# Nanobody design against a phage tail assembly protein

The target is a phage tail assembly protein from Hyphomicrobiales, possibly a single domain of it.

Target sequence: MSEPVKVKLSTTYKLAGVETDEITIREPKVADLITVESVSNGGGNNAVLTLMIAQLSGATQPEIAQFSISDYKRCSKIVTPFLIEASADGDA

The binder is a nanobody of 116 residues, starting from this sequence: EVQLQASGGGLVQAGGSLRLSCAASRSLSDFFFHGWYRQAPGKQRELVASILSIGTTTYPDSVKGRFAISRDNAENTVYLQMNSLKPEDTAVYYCNTIDSRLRSFWGQGTQVTVSS

Modelled complex:
């Protein structure tokens, strides 16, 4: 799947300086995965979901953190397959 | 150093139910993702249920409405309730978790056999 996914939000938010009720989540590039992996250390479970949503949408982490739980869950479903694919065997 | 202990498999007649358990050696709060996968002989491993730390669940169409994933943080255990089982559900079932550093951990498989 190479096309961005548009997610309708329950209300209008200010994202990257623009008032909108829609967020667009693109497919990750390798650089995005490297960024999320390097920044997420020590940030807890929701940090990796929030970072990936922010990285792929162009919004900031604080902006994503203001989403209602339902809006956040919708976005999280979109990014989870990318995080699964990016994960590495933890057995050393 | 995460150990996942999967259990609850067995032989069941079609239409029956089983509940699989996946006990983790660490707090479930360490992981953003928990999943159950299955692999039948000669087939690729496939995801059949997932639950995120925020509670979101996902199922493929082949099991939607029949399988339910849940977790018990107090017991550090993730469950897969499998209802209305069919012979095509016969497989080895594996539990999986992914931590915030994108490290993936797997339990050993538990065999589920559904007789017609």
């Amino acid at each position: 799947m190479s096309e961005p996914v548009k997610v309708k939000l329950s209300t209008t938010y200010k994202l990257a300086g623009v008032e909108t009720d829609e967020i667009t989540i693109r497919e990750p590039k390798v650089a995005d995965l490297i960024t999320v992996e390097s920044v997420s250390n020590g940030g807890g479970n929701n940090a990796v979901l929030t970072l990936m949503i922010a990285q792929l949408s162009g919004a900031t982490q604080p902006e994503i953190a203001q989403f209602s739980i339902s809006d956040y869950k919708r976005c999280s479903k979109i990014v989870t397959p990318f995080l699964i694919e990016a994960s590495a065997d933890g057995d050393a | 150093e995460v150990q996942l202990q999967a259990s609850g498999g067995g032989l069941v007649q079609a239409g029956g139910s089983l509940r699989l358990s996946c006990a983790a050696s660490r707090s479930l709060s360490d992981f953003f993702f928990h999943g159950w996968y299955r692999q039948a002989p000669g087939k690729q491993r496939e995801l059949v249920a997932s639950i995120l730390s925020i509670g979101t669940t996902t199922y493929p169409d082949s099991v939607k409405g029949r399988f339910a994933i849940s977790r018990d943080n107090a017991e550090n255990t993730v469950y897969l309730q499998m209802n209305s089982l069919k012979p095509e559900d016969t497989a080895v079932y594996y539990c999986n978790t992914i931590d915030s550093r994108l490290r993936s951990f797997w339990g050993q498989g538990t065999q589920v056999t559904v007789s017609s």

The site on the target takes in helical residues from N45 to L49 and from Y72 to A86, together with loop residues G44 and S87 to D91. Numbering is sequential along each chain and follows no antibody scheme. All structures, and all verdicts on whether a change helps, harms or preserves binding, are computed rather than measured. Each trial is made on, and compared with, the template, meaning the best design so far.

Trial 1. The substitutions are I98→L and S100→A, in the binder's CDR3. I98 rests against target I84 and S87, and S100 has a backbone hydrogen bond to target S40. With this pair, the modelled association seems to deteriorate. L98 keeps S87 but loses I84, and A100 only grazes target S40 and V48. Either loss could be responsible, and neither substitution is kept.

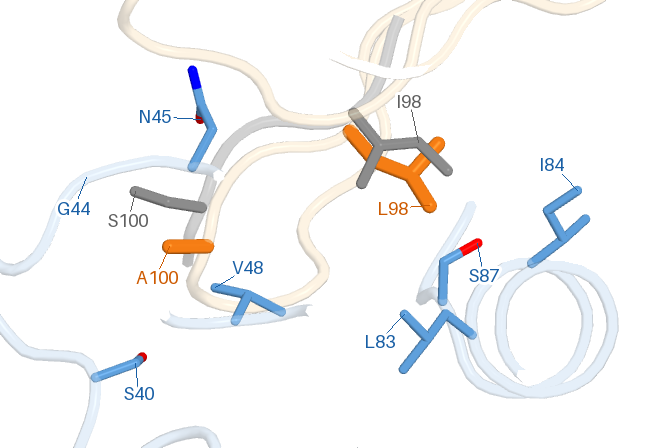
I98→L and S100→A near target S40, V48, I84 and S87, with old side chains gray, new ones orange and target residues blue. Each close-up shows one of several predicted models, with close polar atoms joined by dashes; a bond that most other predictions lack is treated as absent in the text.

Trial 2. D30→E in CDR1 comes with G55→D in CDR2. D30 only brushes target N45, and G55 has no lasting contact. Introduced into the binder, the pair gives a predicted affinity that is improved. E30 still brushes N45 and D55 finds no steady partner, so the contacts do not explain the gain. Both substitutions enter the template.

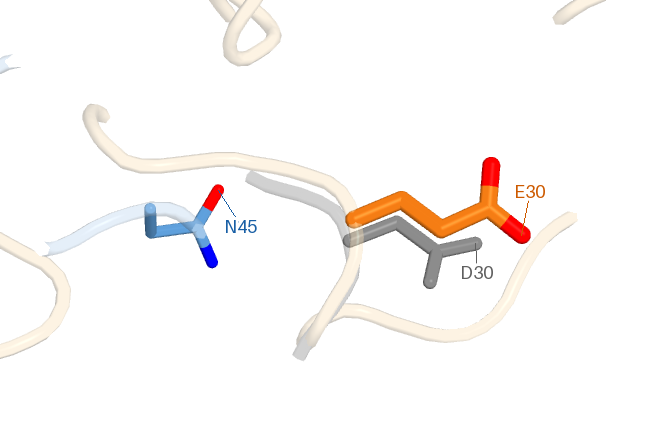
D30→E beside target N45.

Trial 3. I98→A shortens the CDR3 side chain lying against target I84 and S87. Its computed effect on binding: probable severe impairment. A98 no longer holds either residue, the pose shifts, and binder L102 loses its backbone hydrogen bond with target A88, among other changes. Since leucine also misses I84, the shape of isoleucine seems to matter as well as its bulk. I98 stays.

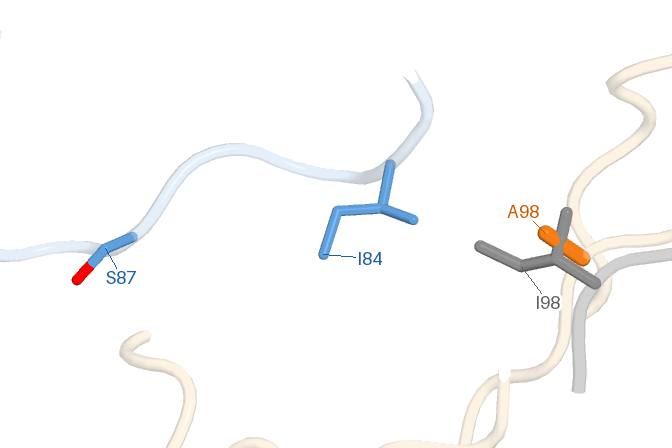
I98→A with target I84 and S87.

Trial 4. F33→H in CDR1 is paired with I54→D in CDR2. F33 contacts target T80 and I84, while I54 sits against target L49, Y72 and K73. The pair is expected to weaken binding greatly. The variant cannot be placed reliably on the target, so its contacts are unknown. Both substitutions put polar groups where nonpolar ones were packed, but this trial cannot divide the blame. Both are dropped.

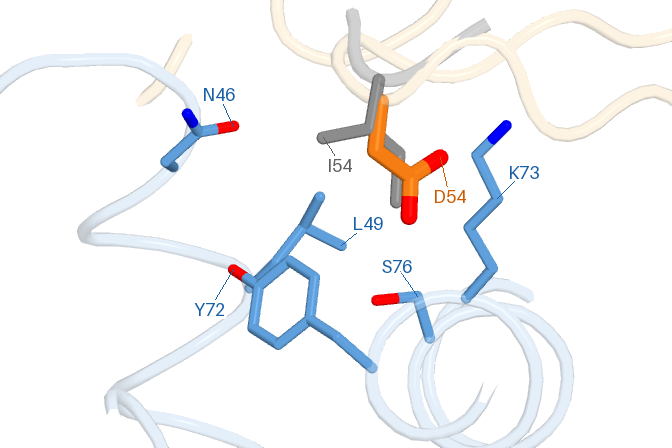
I54→D laid onto the template's pose, near target L49, Y72 and K73.

Trial 5. R103→K changes a CDR3 residue that leans on target G90. Bearing this substitution, the binder is predicted to bind with about the same strength. K103 also leans on G90, suggesting that either long, positive side chain serves. The template retains arginine.

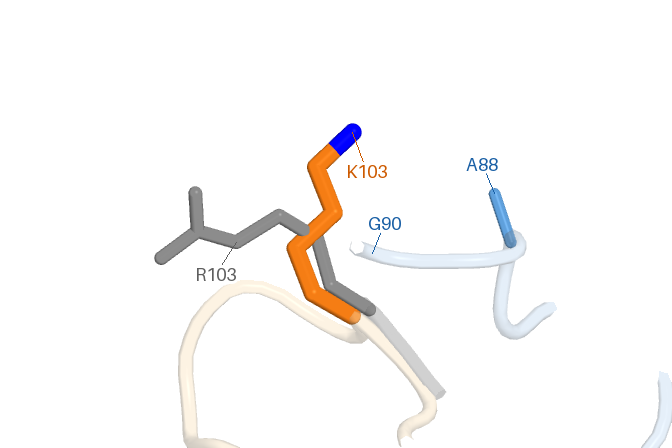
R103→K near target A88 and G90.

Trial 6. S29→P in CDR1 accompanies R101→G in CDR3. S29 has a backbone hydrogen bond to target N45, and R101 a hydrogen bond to target N41. With these substitutions, the computed association seems to worsen. P29 preserves its bond, but G101 has no steady contact, and binder S53 loses its bond to target N46. New contacts at binder I54 and S100 apparently do not compensate. The lost bonds or altered loop flexibility may be the cause. Neither substitution is kept.

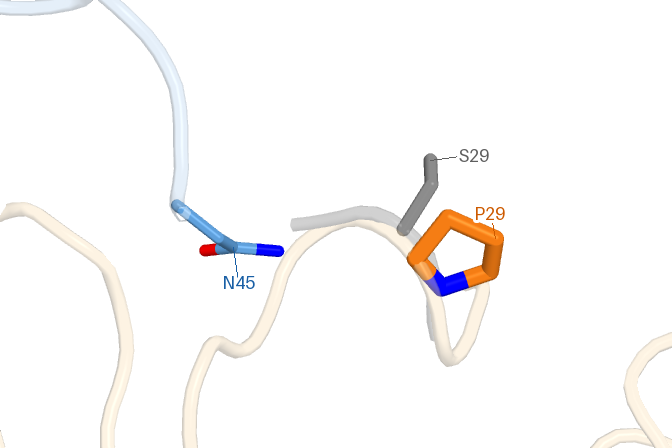
S29→P beside target N45.

Trial 7. I54→D is now made alone, at the CDR2 position that meets target L49, Y72 and K73. Introduced into the binder, it gives a predicted affinity that is badly compromised, and again no reliable pose emerges. This substitution is therefore damaging even without F33→H. A short, charged side chain probably pays heavily for shedding water against this largely nonpolar patch, despite the nearby lysine. I54 stays.

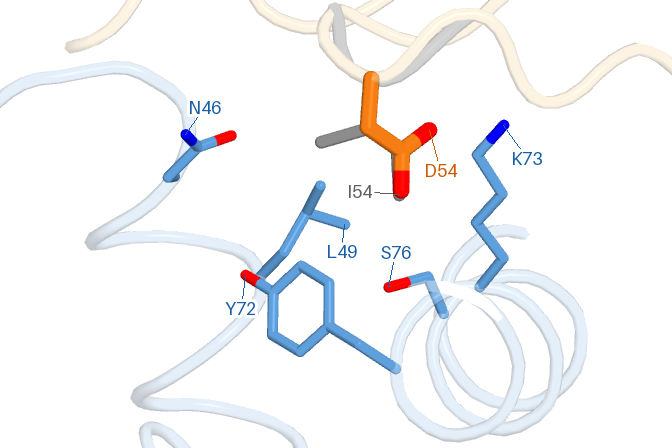
I54→D superimposed on the template's pose, among target N46, L49, Y72, K73 and S76.

Trial 8. F32→L removes a CDR1 ring that contacts target N45, V48, L49 and L83, at a residue whose backbone also bonds to N45. Its modelled effect on binding: probable improvement. L32 keeps all of these except L49. Binder T56 gains a hydrogen bond to target S76, although binder L52, S53 and S100 lose interactions with target T80, N46 and S40, respectively. The smaller side chain may let the loops settle more comfortably. L32 joins the template.

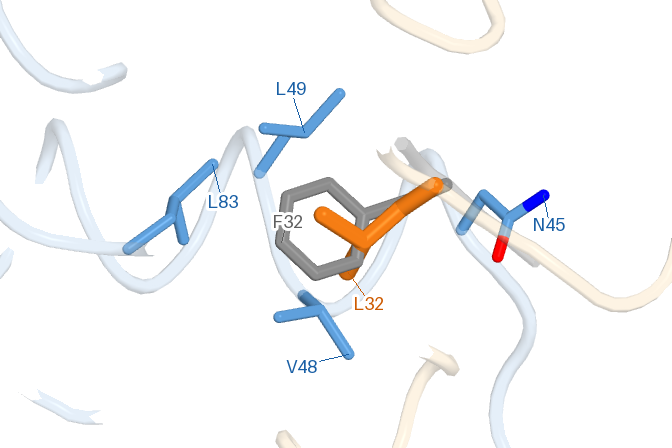
F32→L among target N45, V48, L49 and L83.

Trial 9. D99→T and F105→H both fall in CDR3. D99 has no steady contact, and F105 lies against target G90. The pair is expected to leave binding much as it is. T99 remains unengaged, while H105 keeps G90 and forms a hydrogen bond to target D91, as does the backbone of binder W106. These and other added contacts bring no clear benefit, and the template stands.

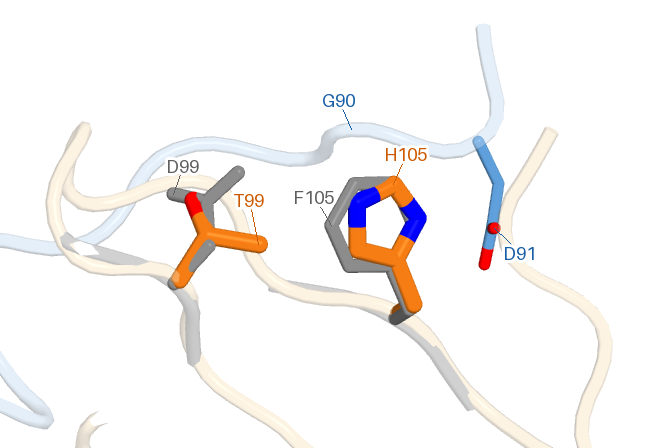
F105→H and D99→T, with target G90 and D91.

Trial 10. F105→H alone replaces the ring lying against target G90. Bearing this substitution, the binder has essentially unchanged predicted affinity. Both hydrogen bonds to target D91 appear again, and binder S104 adds one to the backbone of target A88. Such bonds to a loop may merely replace bonds to water. F105 is retained.

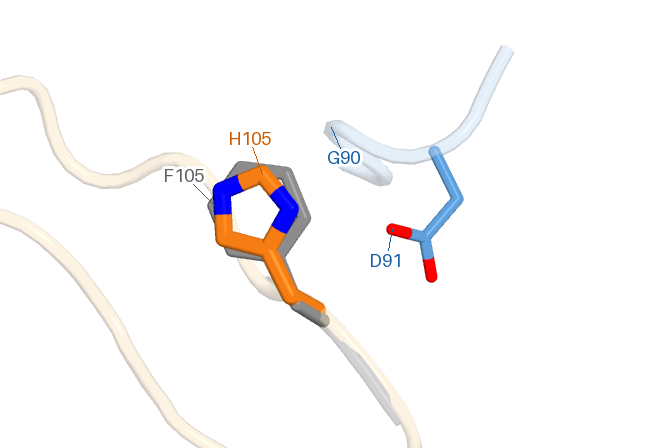
F105→H beside target G90 and D91.

Trial 11. H34→F alters a CDR1 residue with no lasting target contact. With this substitution, the modelled association seems to hold. F34 does not engage the target either, which may be why it matters little, although binder L32 now reaches target L49. The template is unchanged.

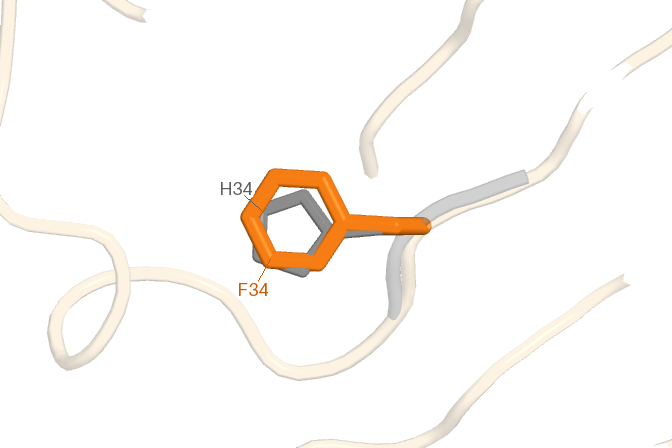
H34→F, with no target residue close enough to draw.

Trial 12. L32→W enlarges the CDR1 residue that touches target N45, V48 and L83. Introduced into the binder, it gives a computed affinity that is compromised. W32 additionally reaches target L49 and T80, and some neighboring interactions return, but its backbone bond to N45 disappears, as does the bond from binder T56 to target S76. Since leucine outperforms both aromatic residues, fit probably counts for more than size here. L32 stays.

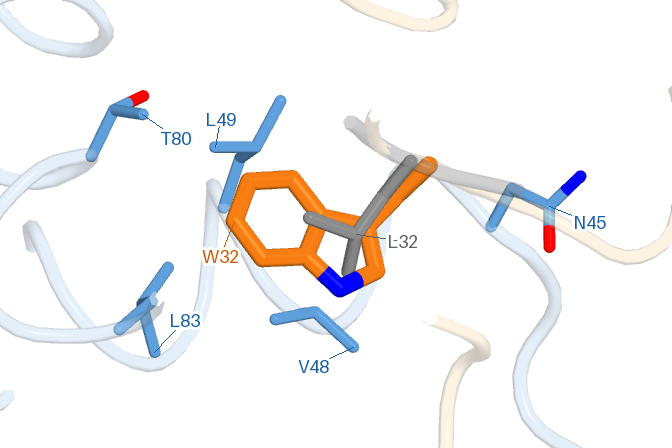
L32→W among target N45, V48, L49, T80 and L83.

Trial 13. H34→F in CDR1 is combined with T57→I in CDR2. H34 has no steady contact, and T57 only skims target K77. The pair's predicted effect on binding: probable improvement. F34 remains unengaged and I57 still skims K77, so the contacts offer no explanation. Because H34→F alone is neutral, the gain presumably comes from T57→I or from the combination. Both enter the template.

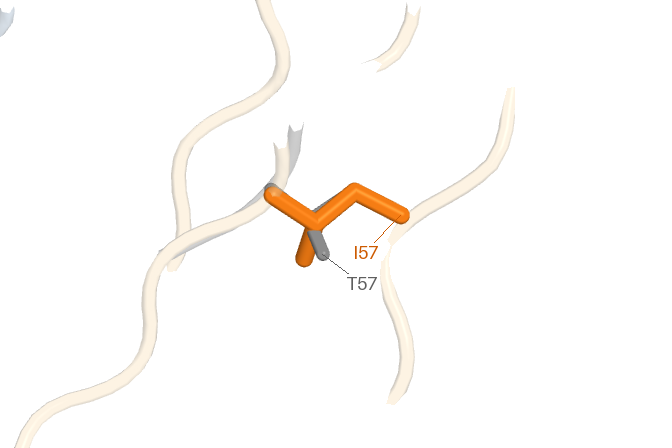
T57→I, with no target residue near enough to be shown.

Trial 14. L102→Y changes a CDR3 residue that pairs backbone to backbone with target A88. The substitution is expected to weaken binding. Y102 preserves the pairing, contacts target L33, M52 and A86, and forms a hydrogen bond to the L33 backbone, but binder S100 comes away from target G44. Accommodating the ring may cost the loop more than the new contacts repay. L102 stays.

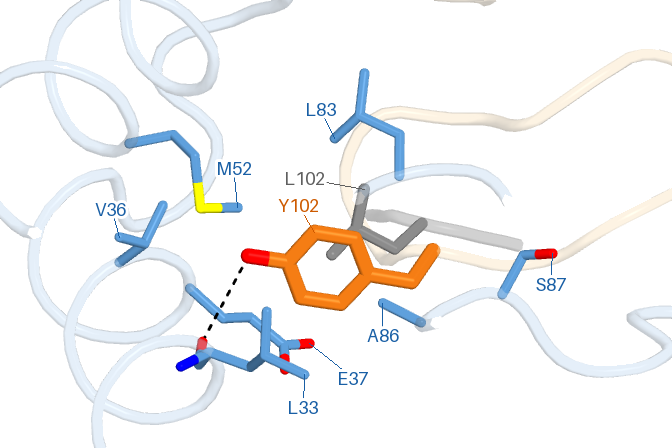
L102→Y near target L33, M52 and A86.

Trial 15. E30→S in CDR1 is made together with L102→Y in CDR3. E30 brushes target N45, and L102 has its backbone bond with target A88. Bearing both substitutions, the binder is predicted to bind far less strongly. Y102 makes the same contacts as before, S30 has no steady partner, and binder I54 and S100 lose target K73 and G44, respectively. A new salt bridge from binder R101 to target E37 does not rescue the variant. The larger drop than with L102→Y alone suggests that E30 contributes, perhaps indirectly. Both substitutions are dropped.

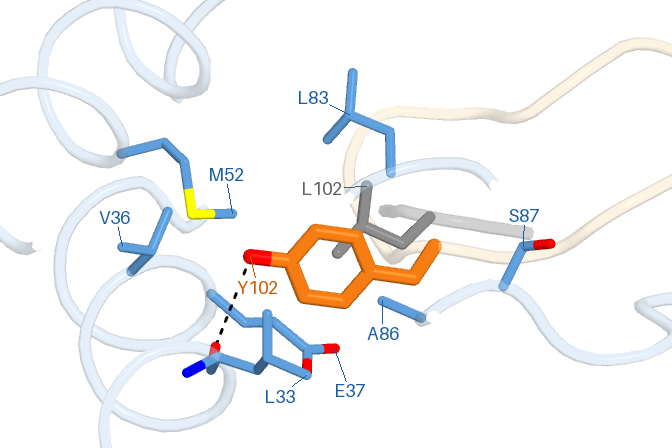
L102→Y with target L33, E37, M52 and A86.

Trial 16. S100→L enlarges a small CDR3 residue nestled against target G44. With this substitution, the computed association seems to deteriorate sharply. L100 touches target G44, N45 and V48, so lost contact is not the explanation. The bulkier side chain may crowd a spot where the two chains pass closely. S100 stays.

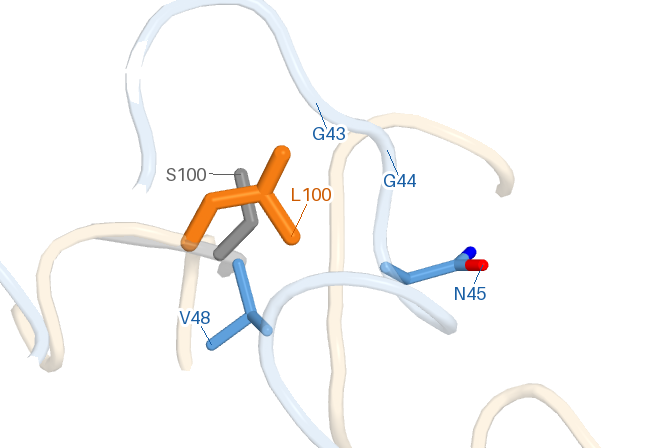
S100→L near target G43, G44, N45 and V48.

The best design is the template from trial 13, carrying D30→E, F32→L, H34→F, G55→D and T57→I. It is predicted to bind far better than the starting design, and its interface is modelled with confidence, although binder E1 lies near the like charge of target D91.

Final sequence: EVQLQASGGGLVQAGGSLRLSCAASRSLSEFLFFGWYRQAPGKQRELVASILSIDTITYPDSVKGRFAISRDNAENTVYLQMNSLKPEDTAVYYCNTIDSRLRSFWGQGTQVTVSS

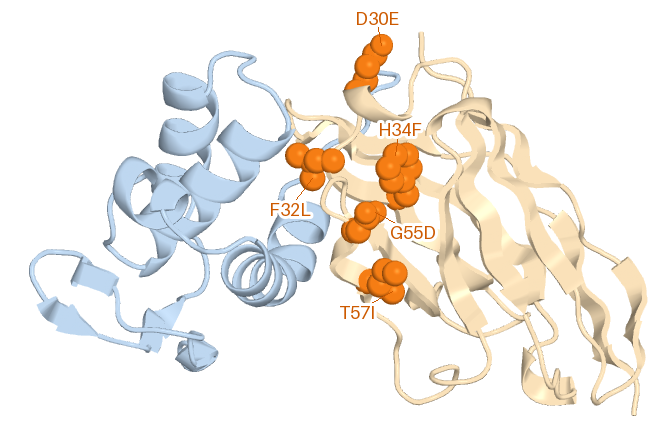
The whole final complex, with the target pale blue, the binder pale orange and side chains that differ from the start as orange spheres.

Against this target, the predictions favor nonpolar side chains of well-matched size on the helices. Binder I54 covers target L49, Y72 and K73, and binder I98 meets target I84 and S87. At binder position 32, leucine suits target V48 and L83 better than either aromatic residue tried. Binder F33 lies on target T80 and I84, though it is never varied alone.

Hydrogen bonds frame this packing: the CDR1 backbone to target N45, binder T56 to target S76, and the backbones of binder L102 and S104 to the target loop at A88 and G90. The predictions also favor keeping the binder's small S100, and its pairs E30 with D55 and F34 with I57, whose benefit the contacts leave unexplained. They disfavor aspartate at binder position 54, alanine at 98, and added bulk at 32, 100 or 102. Extra contacts alone, including hydrogen bonds to target D91, do not ensure better predicted binding.